# Nanobody mutations at the surface of an anti-sigma factor antagonist

The nanobody covered a largely helical surface of its target, an anti-sigma factor antagonist from Actinomycetes. Leucine, valine, isoleucine and threonine side chains formed a mostly nonpolar patch, bordered by arginines and a lysine. Adjoining loops added a phenylalanine and several acidic residues.

Target sequence: MKLTVATTERDDVTIVTVSGEVDVYTAPQLRSALEERIAAGHTAIIVDLQGVGFLDSTGLGVLVGRLKAVKKVDGWLRVVCTNERILRLFGITGLDRVLPIHESVDAALAAGPDDFLEPDVPA

Starting nanobody sequence: QVQLVESGGGMVQPGGSLRLSCAASGFTYTNPISSWVRRAPGKGPEWVSVILQEGDYKSYADSVEGRFTISRDNAKNTLYLQMNSLKPEDTALYYCARFVFLRHGPDKTYWGQGTQVTVSS

Here is the predicted structure of the unmutated complex.
């Protein structure tokens, strides 16, 4: 199995479209794609997971790590996800409280920069 | 074969501290999601905290944020919850849980039997 990561730009927003499965073997590809965009100054990011059939805790860690990185530079990261099993994973972990999750790319684009909660306190 | 065993509960006065431990045995998965859940008398279960190893992510319920700290020791296969500034409202049976998401097959959830925390004068 493989992971496809495609990056496009819409109105100063970077859309990272992910297809396939995200696990310990493929997660580095997603991490590197997001790191590259953030390092290049693209700090308004939508990660579109609609093509992802499986995501495990390693994949979650990538998303959280990139959220933290982009927030350090006053950016934002929003997720598009409709897969009920993956949404359950977000709910069980409480990540749906810190990652803004939307039903479509258009919905994620229409959300303002103030639609996500400020990260509170990691220790 | 898989067991999660909590310990460290007890009685403590308001403002006190406790450290809960959750030791795992027979557990062979390499990257579980670990969490603490509590059940107060007469109430349903309440998520308390979660830890992911990747990304050094920890998250807490609003009611315990700033007072509780989740951590893990991978060498000992043990999860911890440091609870400071305890309040009577923290009185509950505290469970640890591990969640594993599998590519093929049902997701797996493992629970301990719980350890009682009682905060009262």
């Amino acid at each position: 199995m493989k992971l496809t990561v495609a990056t496009t730009e819409r109105d100063d927003v970077t859309i990272v479209t992910v297809s396939g499965e995200v696990d310990v073997y493929t997660a580095p590809q997603l991490r590197s794609a997001l790191e590259e965009r953030i390092a290049a100054g693209h700090t308004a990011i939508i990660v579109d997971l609609q093509g992802v059939g499986f995501l495990d805790s390693t994949g979650l860690g990538v998303l959280v790590g990139r959220l933290k990185a982009v927030k350090k530079v006053d950016g934002w990261l929003r997720v598009v996800c409709t897969n009920e099993r993956i949404l359950r994973l977000f709910g069980i972990t409480g990540l749906d409280r810190v990652l803004p999750i939307h039903e479509s790319v258009d919905a994620a684009l229409a959300a303002g920069p103030d639609d996500f909660l400020e990260p509170d306190v990691p220790a | 074969q898989v067991q999660l065993v909590e310990s460290g509960g007890g009685m403590v006065q308001p403002g006190g501290s406790l450290r809960l431990s959750c030791a795992a045995s027979g557990f062979t998965y390499t990257n579980p999601i670990s969490s603490w859940v509590r059940r107060a008398p007469g109430k349903g279960p309440e998520w308390v905290s979660v830890i992911l190893q990747e990304g050094d992510y920890k998250s807490y319920a609003d009611s315990v944020e700033g007072r509780f700290t989740i951590s893990r020791d991978n060498a000992k296969n043990t999860l911890y919850l440091q609870m400071n500034s305890l309040k009577p409202e923290d009185t509950a049976l505290y469970y640890c849980a591990r969640f594993v998401f599998l590519r093929h097959g049902p997701d797996k959830t493992y629970w301990g039997q719980g350890t009682q925390v009682t905060v009262s004068s």

All structures and effects on binding described here came from computation, and none was measured in an experiment. Residues are numbered sequentially along each chain, without an antibody numbering scheme.

In the starting model, all three binding loops reached the target. CDR1 met target S57, T58 and T93, while CDR2 lay against target L60, V64 and T93. CDR3 covered target F54, L89 and I92 and formed salt bridges, from binder R103 to target E21 and D23 and from binder D107 to target R85 and R88. Each round made one mutation in the baseline, the best design up to that point.

## CDR3 beside target F54 and R85

In round 1, F101->P made predicted binding stronger. The phenylalanine had rested on target L89 and I92, whereas the proline lay against target F54 and D56. The nanobody shifted, and binder F99 picked up the contact with target L89. Proline restricts the backbone, so it may have held CDR3 in a shape that fitted this surface better. The mutation entered the baseline.

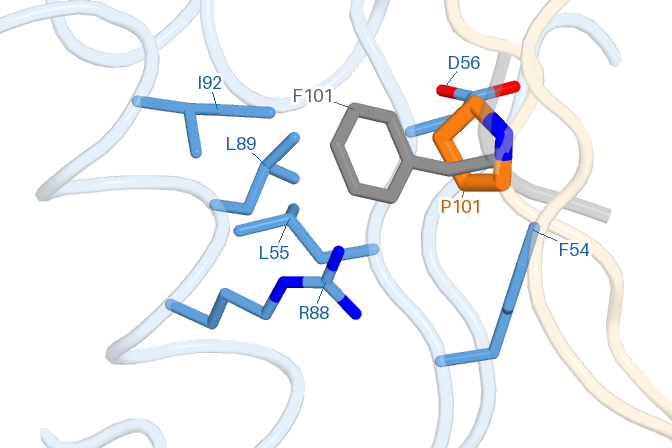
F101->P near target F54, D56, L89 and I92, with the old side chain in gray, the new one in orange and target residues in blue. Each close-up shows one of several predicted models, with close polar atoms joined by dashes; only those that persist from model to model count as bonds in the text.

Round 2 tested L102->Y, and predicted affinity stayed about the same. Both residues hydrogen-bonded to target R85 through the backbone, an interaction that needs no particular side chain. A new bond from the backbone of binder G55 to target K68 brought no evident benefit, and the baseline kept L102.

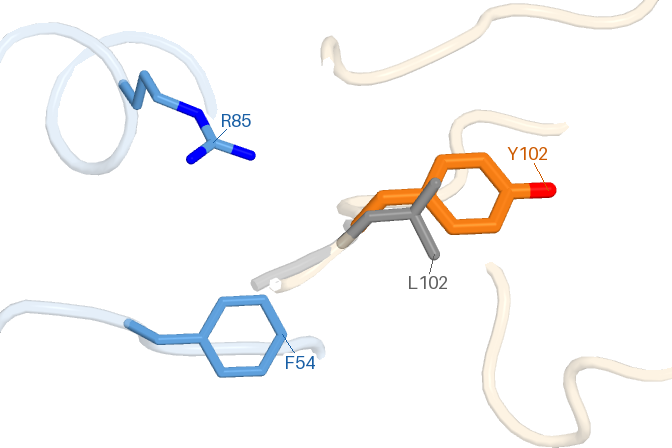
L102->Y beside target F54 and R85.

## CDR2 over target L60, V64 and L95

With L52->F in round 3, the modelled interface deteriorated. Leucine had contacted target L60, and phenylalanine reached both L60 and G61. However, binder N31 lost its hydrogen bond to target T58, and binder Y57 lost its packing against target L95. The larger ring may have gained its contact at the expense of its neighbors, and it was not retained.

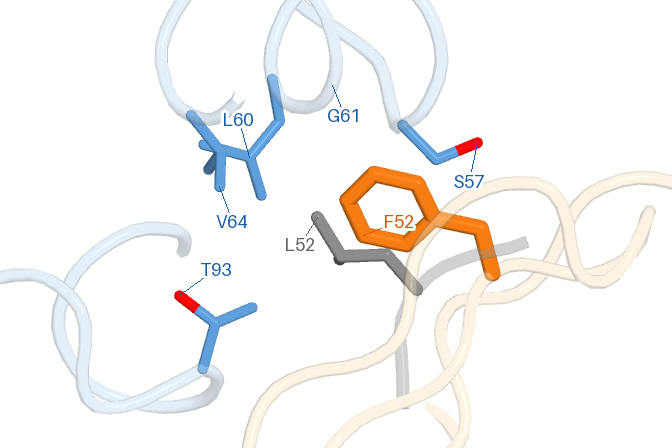
L52->F among target S57, L60, G61, V64 and T93.

The round 4 mutation, Y57->W, was computed to be favorable. Tyrosine had lain against target V64, T93 and L95 and hydrogen-bonded to the backbone of target T93, G94 and L95. Tryptophan kept only the T93 bond, but its nonpolar contacts spanned target V64, L95 and now V98. Broader coverage of this hydrophobic patch by the indole ring probably outweighed the lost bonds. W57 was carried forward.

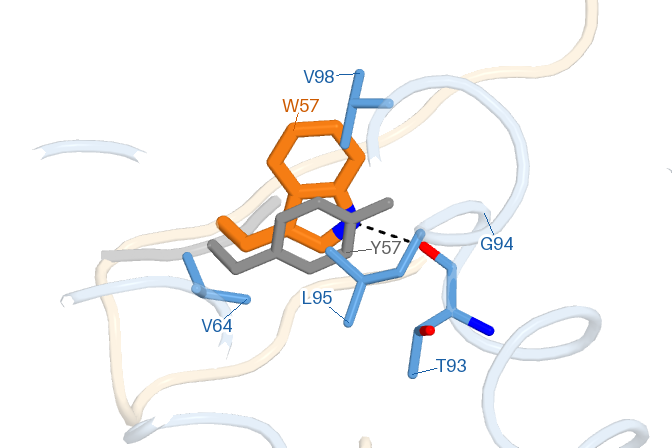
Y57->W with target V64, T93, G94, L95 and V98.

Predicted affinity fell with G55->M in round 5. The glycine backbone had hydrogen-bonded to target K68, and methionine exchanged that bond for contact with target G61. Glycine allows turn conformations that other residues adopt poorly, so the replacement may have strained CDR2. The baseline was unchanged.

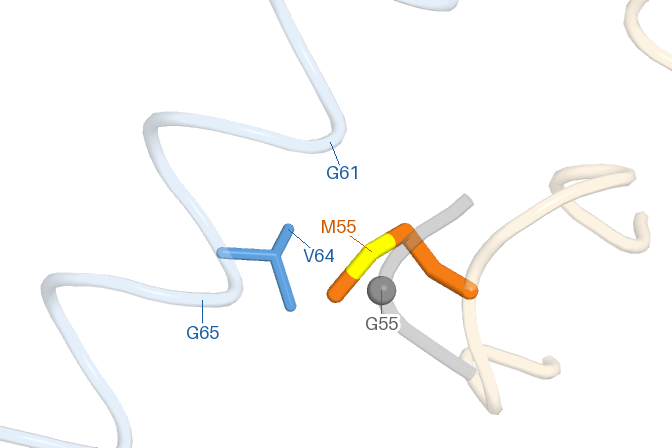
G55->M near target G61, V64 and G65.

Round 6 introduced L52->S, which weakened predicted binding. Leucine had been touching target S57 and L60, but serine made no consistent contact. The nanobody moved, bringing its framework residue W47 onto target T93 and G94, while binder N31 lost its bond to target S57 and binder P101 parted from target L89. Together with round 3, this suggested that the site suited a nonpolar side chain of intermediate size. L52 stayed.

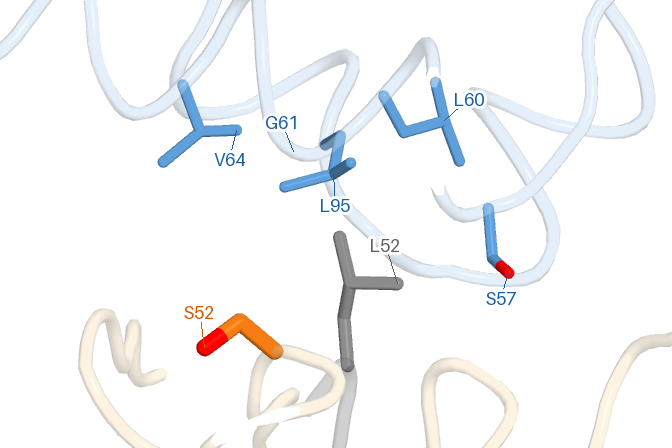
L52->S with target S57, L60, G61, V64 and L95.

In round 7, E54->F had little effect on predicted affinity. The glutamate had only grazed target S57, T58 and G61, and the phenylalanine found no stable partner. Although binder I33 lost contact with target S57, position 54 appeared to contribute little in this pose. The mutation was not adopted.

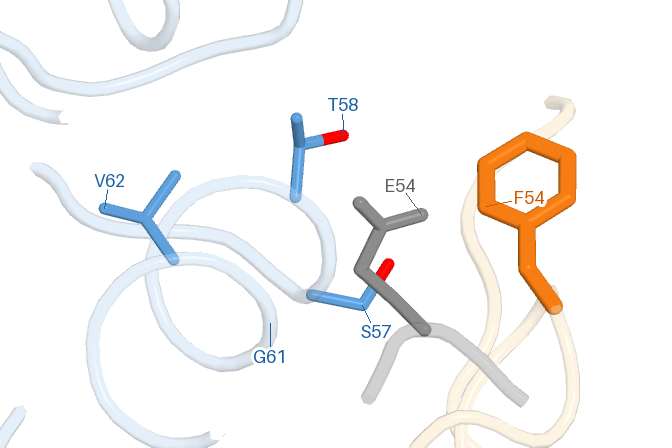
E54->F near target S57, T58, G61 and V62.

## The binder loops around target S57

N31->I, made in CDR1 in round 8, was expected to reduce affinity. Both residues bonded to target S57 through the backbone, so the contacts did not explain the difference. A branched hydrophobic side chain may have been less suited to the polar surroundings of target S57 and T58. The baseline retained N31.

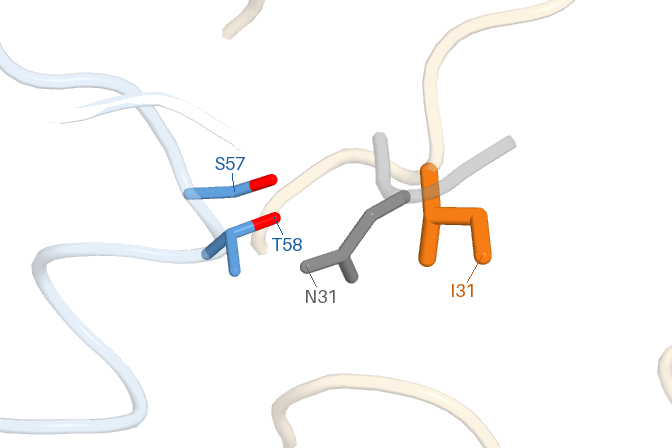
N31->I beside target S57 and T58.

In round 9, P101->L made predicted binding far weaker. Proline had contacted target F54, D56 and L89, and leucine kept the latter two but traded F54 for S57. The pose changed, and over in CDR2 the backbone of binder D56 lost its bond to target K68. Because both phenylalanine and leucine fared worse than proline, its compact, constrained ring probably mattered more than hydrophobic bulk. P101 remained.

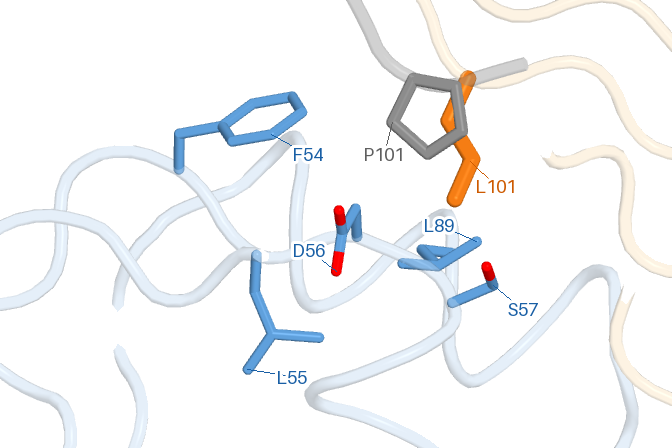
P101->L with target F54, L55, D56, S57 and L89.

The modelled interface improved with P32->D in round 10. This CDR1 proline had made no lasting contact, whereas the aspartate backbone hydrogen-bonded to target S57. The backbone of binder Q53 also gained a bond to that serine, while binder N31 lost its own. Replacing proline frees the backbone and restores an amide hydrogen, which may have allowed this rearrangement. A role for the new charge was not established. D32 joined the baseline.

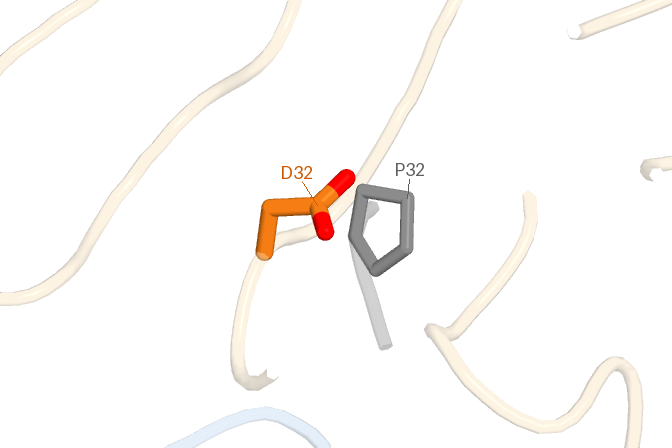
P32->D, with no target residue close enough to be drawn.

Round 11 tested Q53->L in CDR2, and it was computed to be unfavorable. The backbone bond from position 53 to target S57 disappeared, leucine formed no regular contact in its place, and the bond from binder N31 returned. This partly reversed the rearrangement of round 10, suggesting that glutamine helped position the backbone near the serine. Q53 was kept.

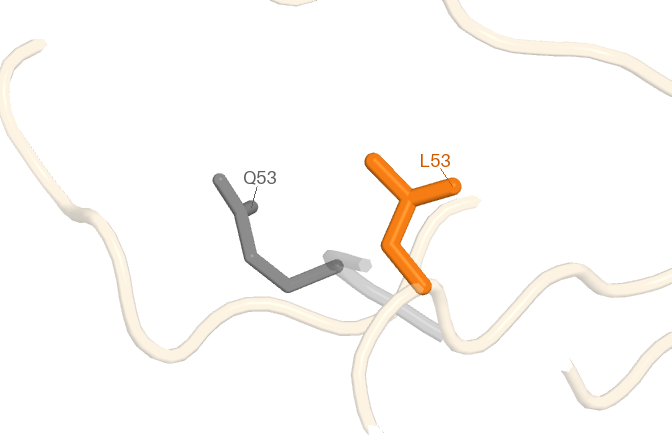
Q53->L, with the old binder laid onto the new pose and no target residue close enough to be drawn.

## The hydrophobic patch and its basic borders

When W57->Y restored the starting residue in round 12, predicted affinity fell. Tyrosine contacted target V64, T93 and L95 and preserved the bond to the T93 backbone, but did not reach target V98. Elsewhere, binder I33 gained contact with target L89, and binder F99 lost contact with target R88. The result agreed with round 4 in pointing to the reach of the larger ring, and W57 stayed.

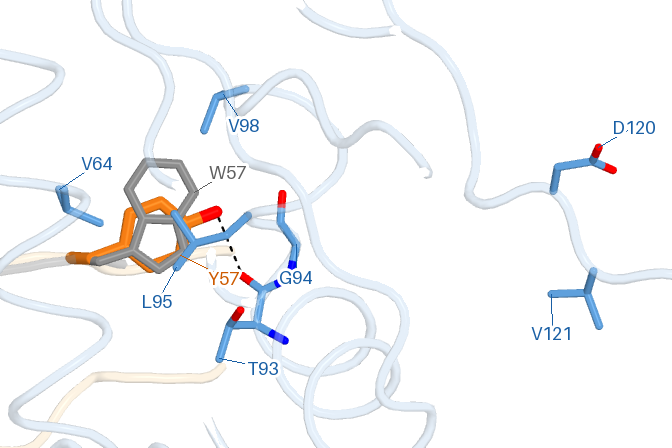
W57->Y near target V64, T93, G94, L95 and V98.

In round 13, L102->M in CDR3 was expected to enhance affinity. Methionine made the same backbone bond to target R85 as leucine and tyrosine had, so the contacts left the gain unexplained. Its flexible, unbranched side chain may simply have been easier to accommodate than either. M102 became part of the baseline.

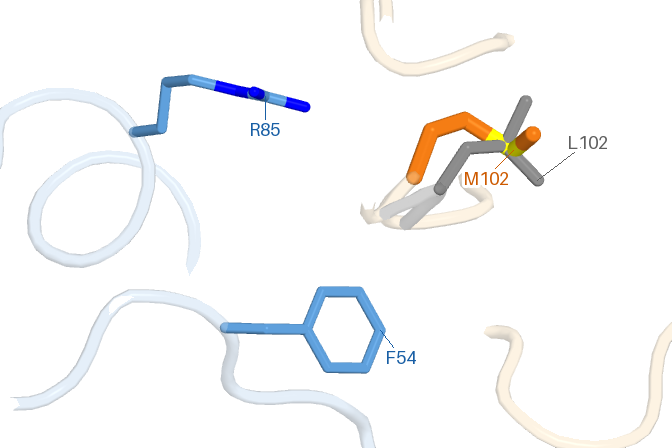
L102->M beside target F54 and R85.

The modelled interface deteriorated sharply with W57->M in round 14. Methionine still touched target V64 and L95, but gave up the contacts with target T93 and V98 and the bond to the T93 backbone. Hydrogen bonds also vanished from binder Q53, D56 and S59 to target S57, K68 and R97, respectively. A broad, rigid ring with a hydrogen-bond donor thus appeared to steady much of CDR2. The mutation was discarded.

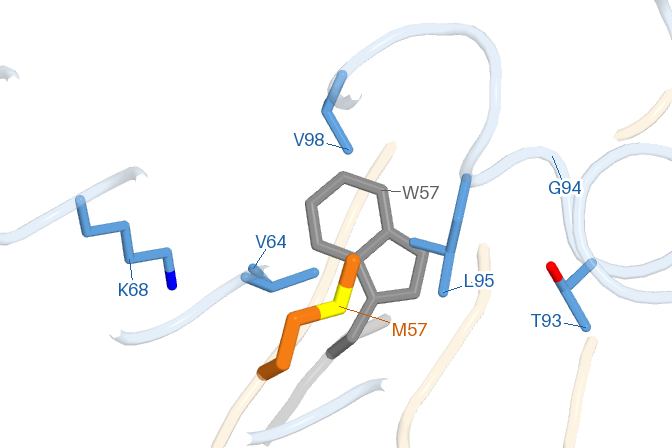
W57->M with target V64, K68, T93, G94, L95 and V98.

Round 15 lengthened an acidic side chain in CDR2 with D56->E, leaving predicted binding essentially unchanged. The backbone bond to target K68 persisted, and glutamate added a contact with target G61. The shared backbone interaction probably counted for more than side-chain length, and the baseline kept aspartate.

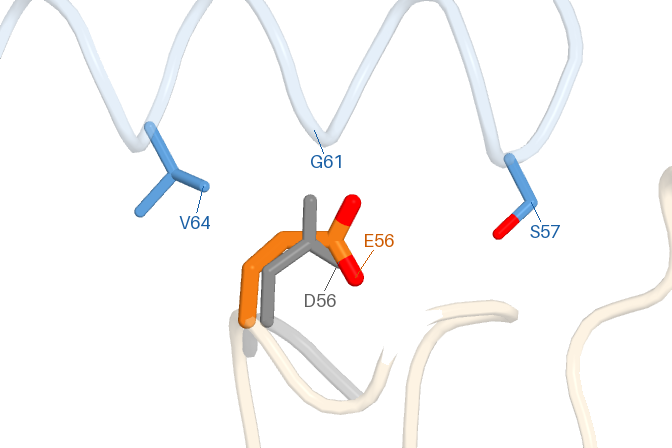
Binder D56->E near target S57, G61 and V64.

In round 16, D107->Y in CDR3 lowered predicted affinity. Aspartate had formed a salt bridge with target R85, whereas tyrosine only brushed target R88. Binder S59 also lost its hydrogen bond to target R97. A neutral ring was probably a poor substitute for a negative charge beside these arginines, and D107 was retained.

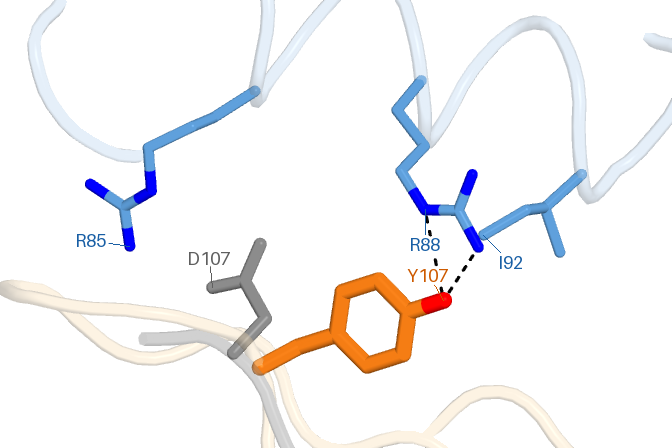
D107->Y with target R85, R88 and I92.

## The interface as a whole

The best design was the baseline set in round 13, which carried P32->D, Y57->W, F101->P and L102->M. Its predicted binding was far stronger than that of the starting nanobody, and its interface was modelled with confidence.

Final nanobody sequence: QVQLVESGGGMVQPGGSLRLSCAASGFTYTNDISSWVRRAPGKGPEWVSVILQEGDWKSYADSVEGRFTISRDNAKNTLYLQMNSLKPEDTALYYCARFVPMRHGPDKTYWGQGTQVTVSS

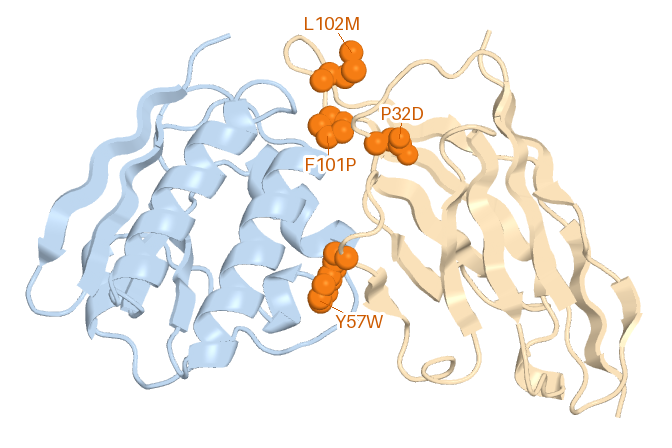
The final complex, with the target in pale blue, the binder in pale orange and the side chains that differ from the start as orange spheres.

The predictions favored a binder that covered the nonpolar patch with closely fitting side chains. In CDR2, this meant tryptophan at position 57, spanning target V64, T93, L95 and V98, and a medium-sized leucine at 52 against target L60. In CDR3, it meant proline at 101 against target F54, D56 and L89, followed by methionine at 102. Binder F99, which was never varied, covered target R88, L89 and I92.

Around that patch, the models favored complementary charges and well-placed backbone groups. An acidic residue at binder position 107 paired with target R85, and the untested binder R103 paired with target E21 and D23. In the final model, the backbones of binder N31, D32 and Q53 all bonded to target S57, and that of binder D56 bonded to target K68.

Binder positions 54 and 56 tolerated the substitutions tried without benefiting from them. The predictions argued against a smaller side chain at 57, phenylalanine or serine at 52, larger hydrophobic residues at 101 and a neutral aromatic at 107. They also disfavored hydrophobic replacements at 31, 53 and 55, where polar residues or glycine appeared to suit the loops better.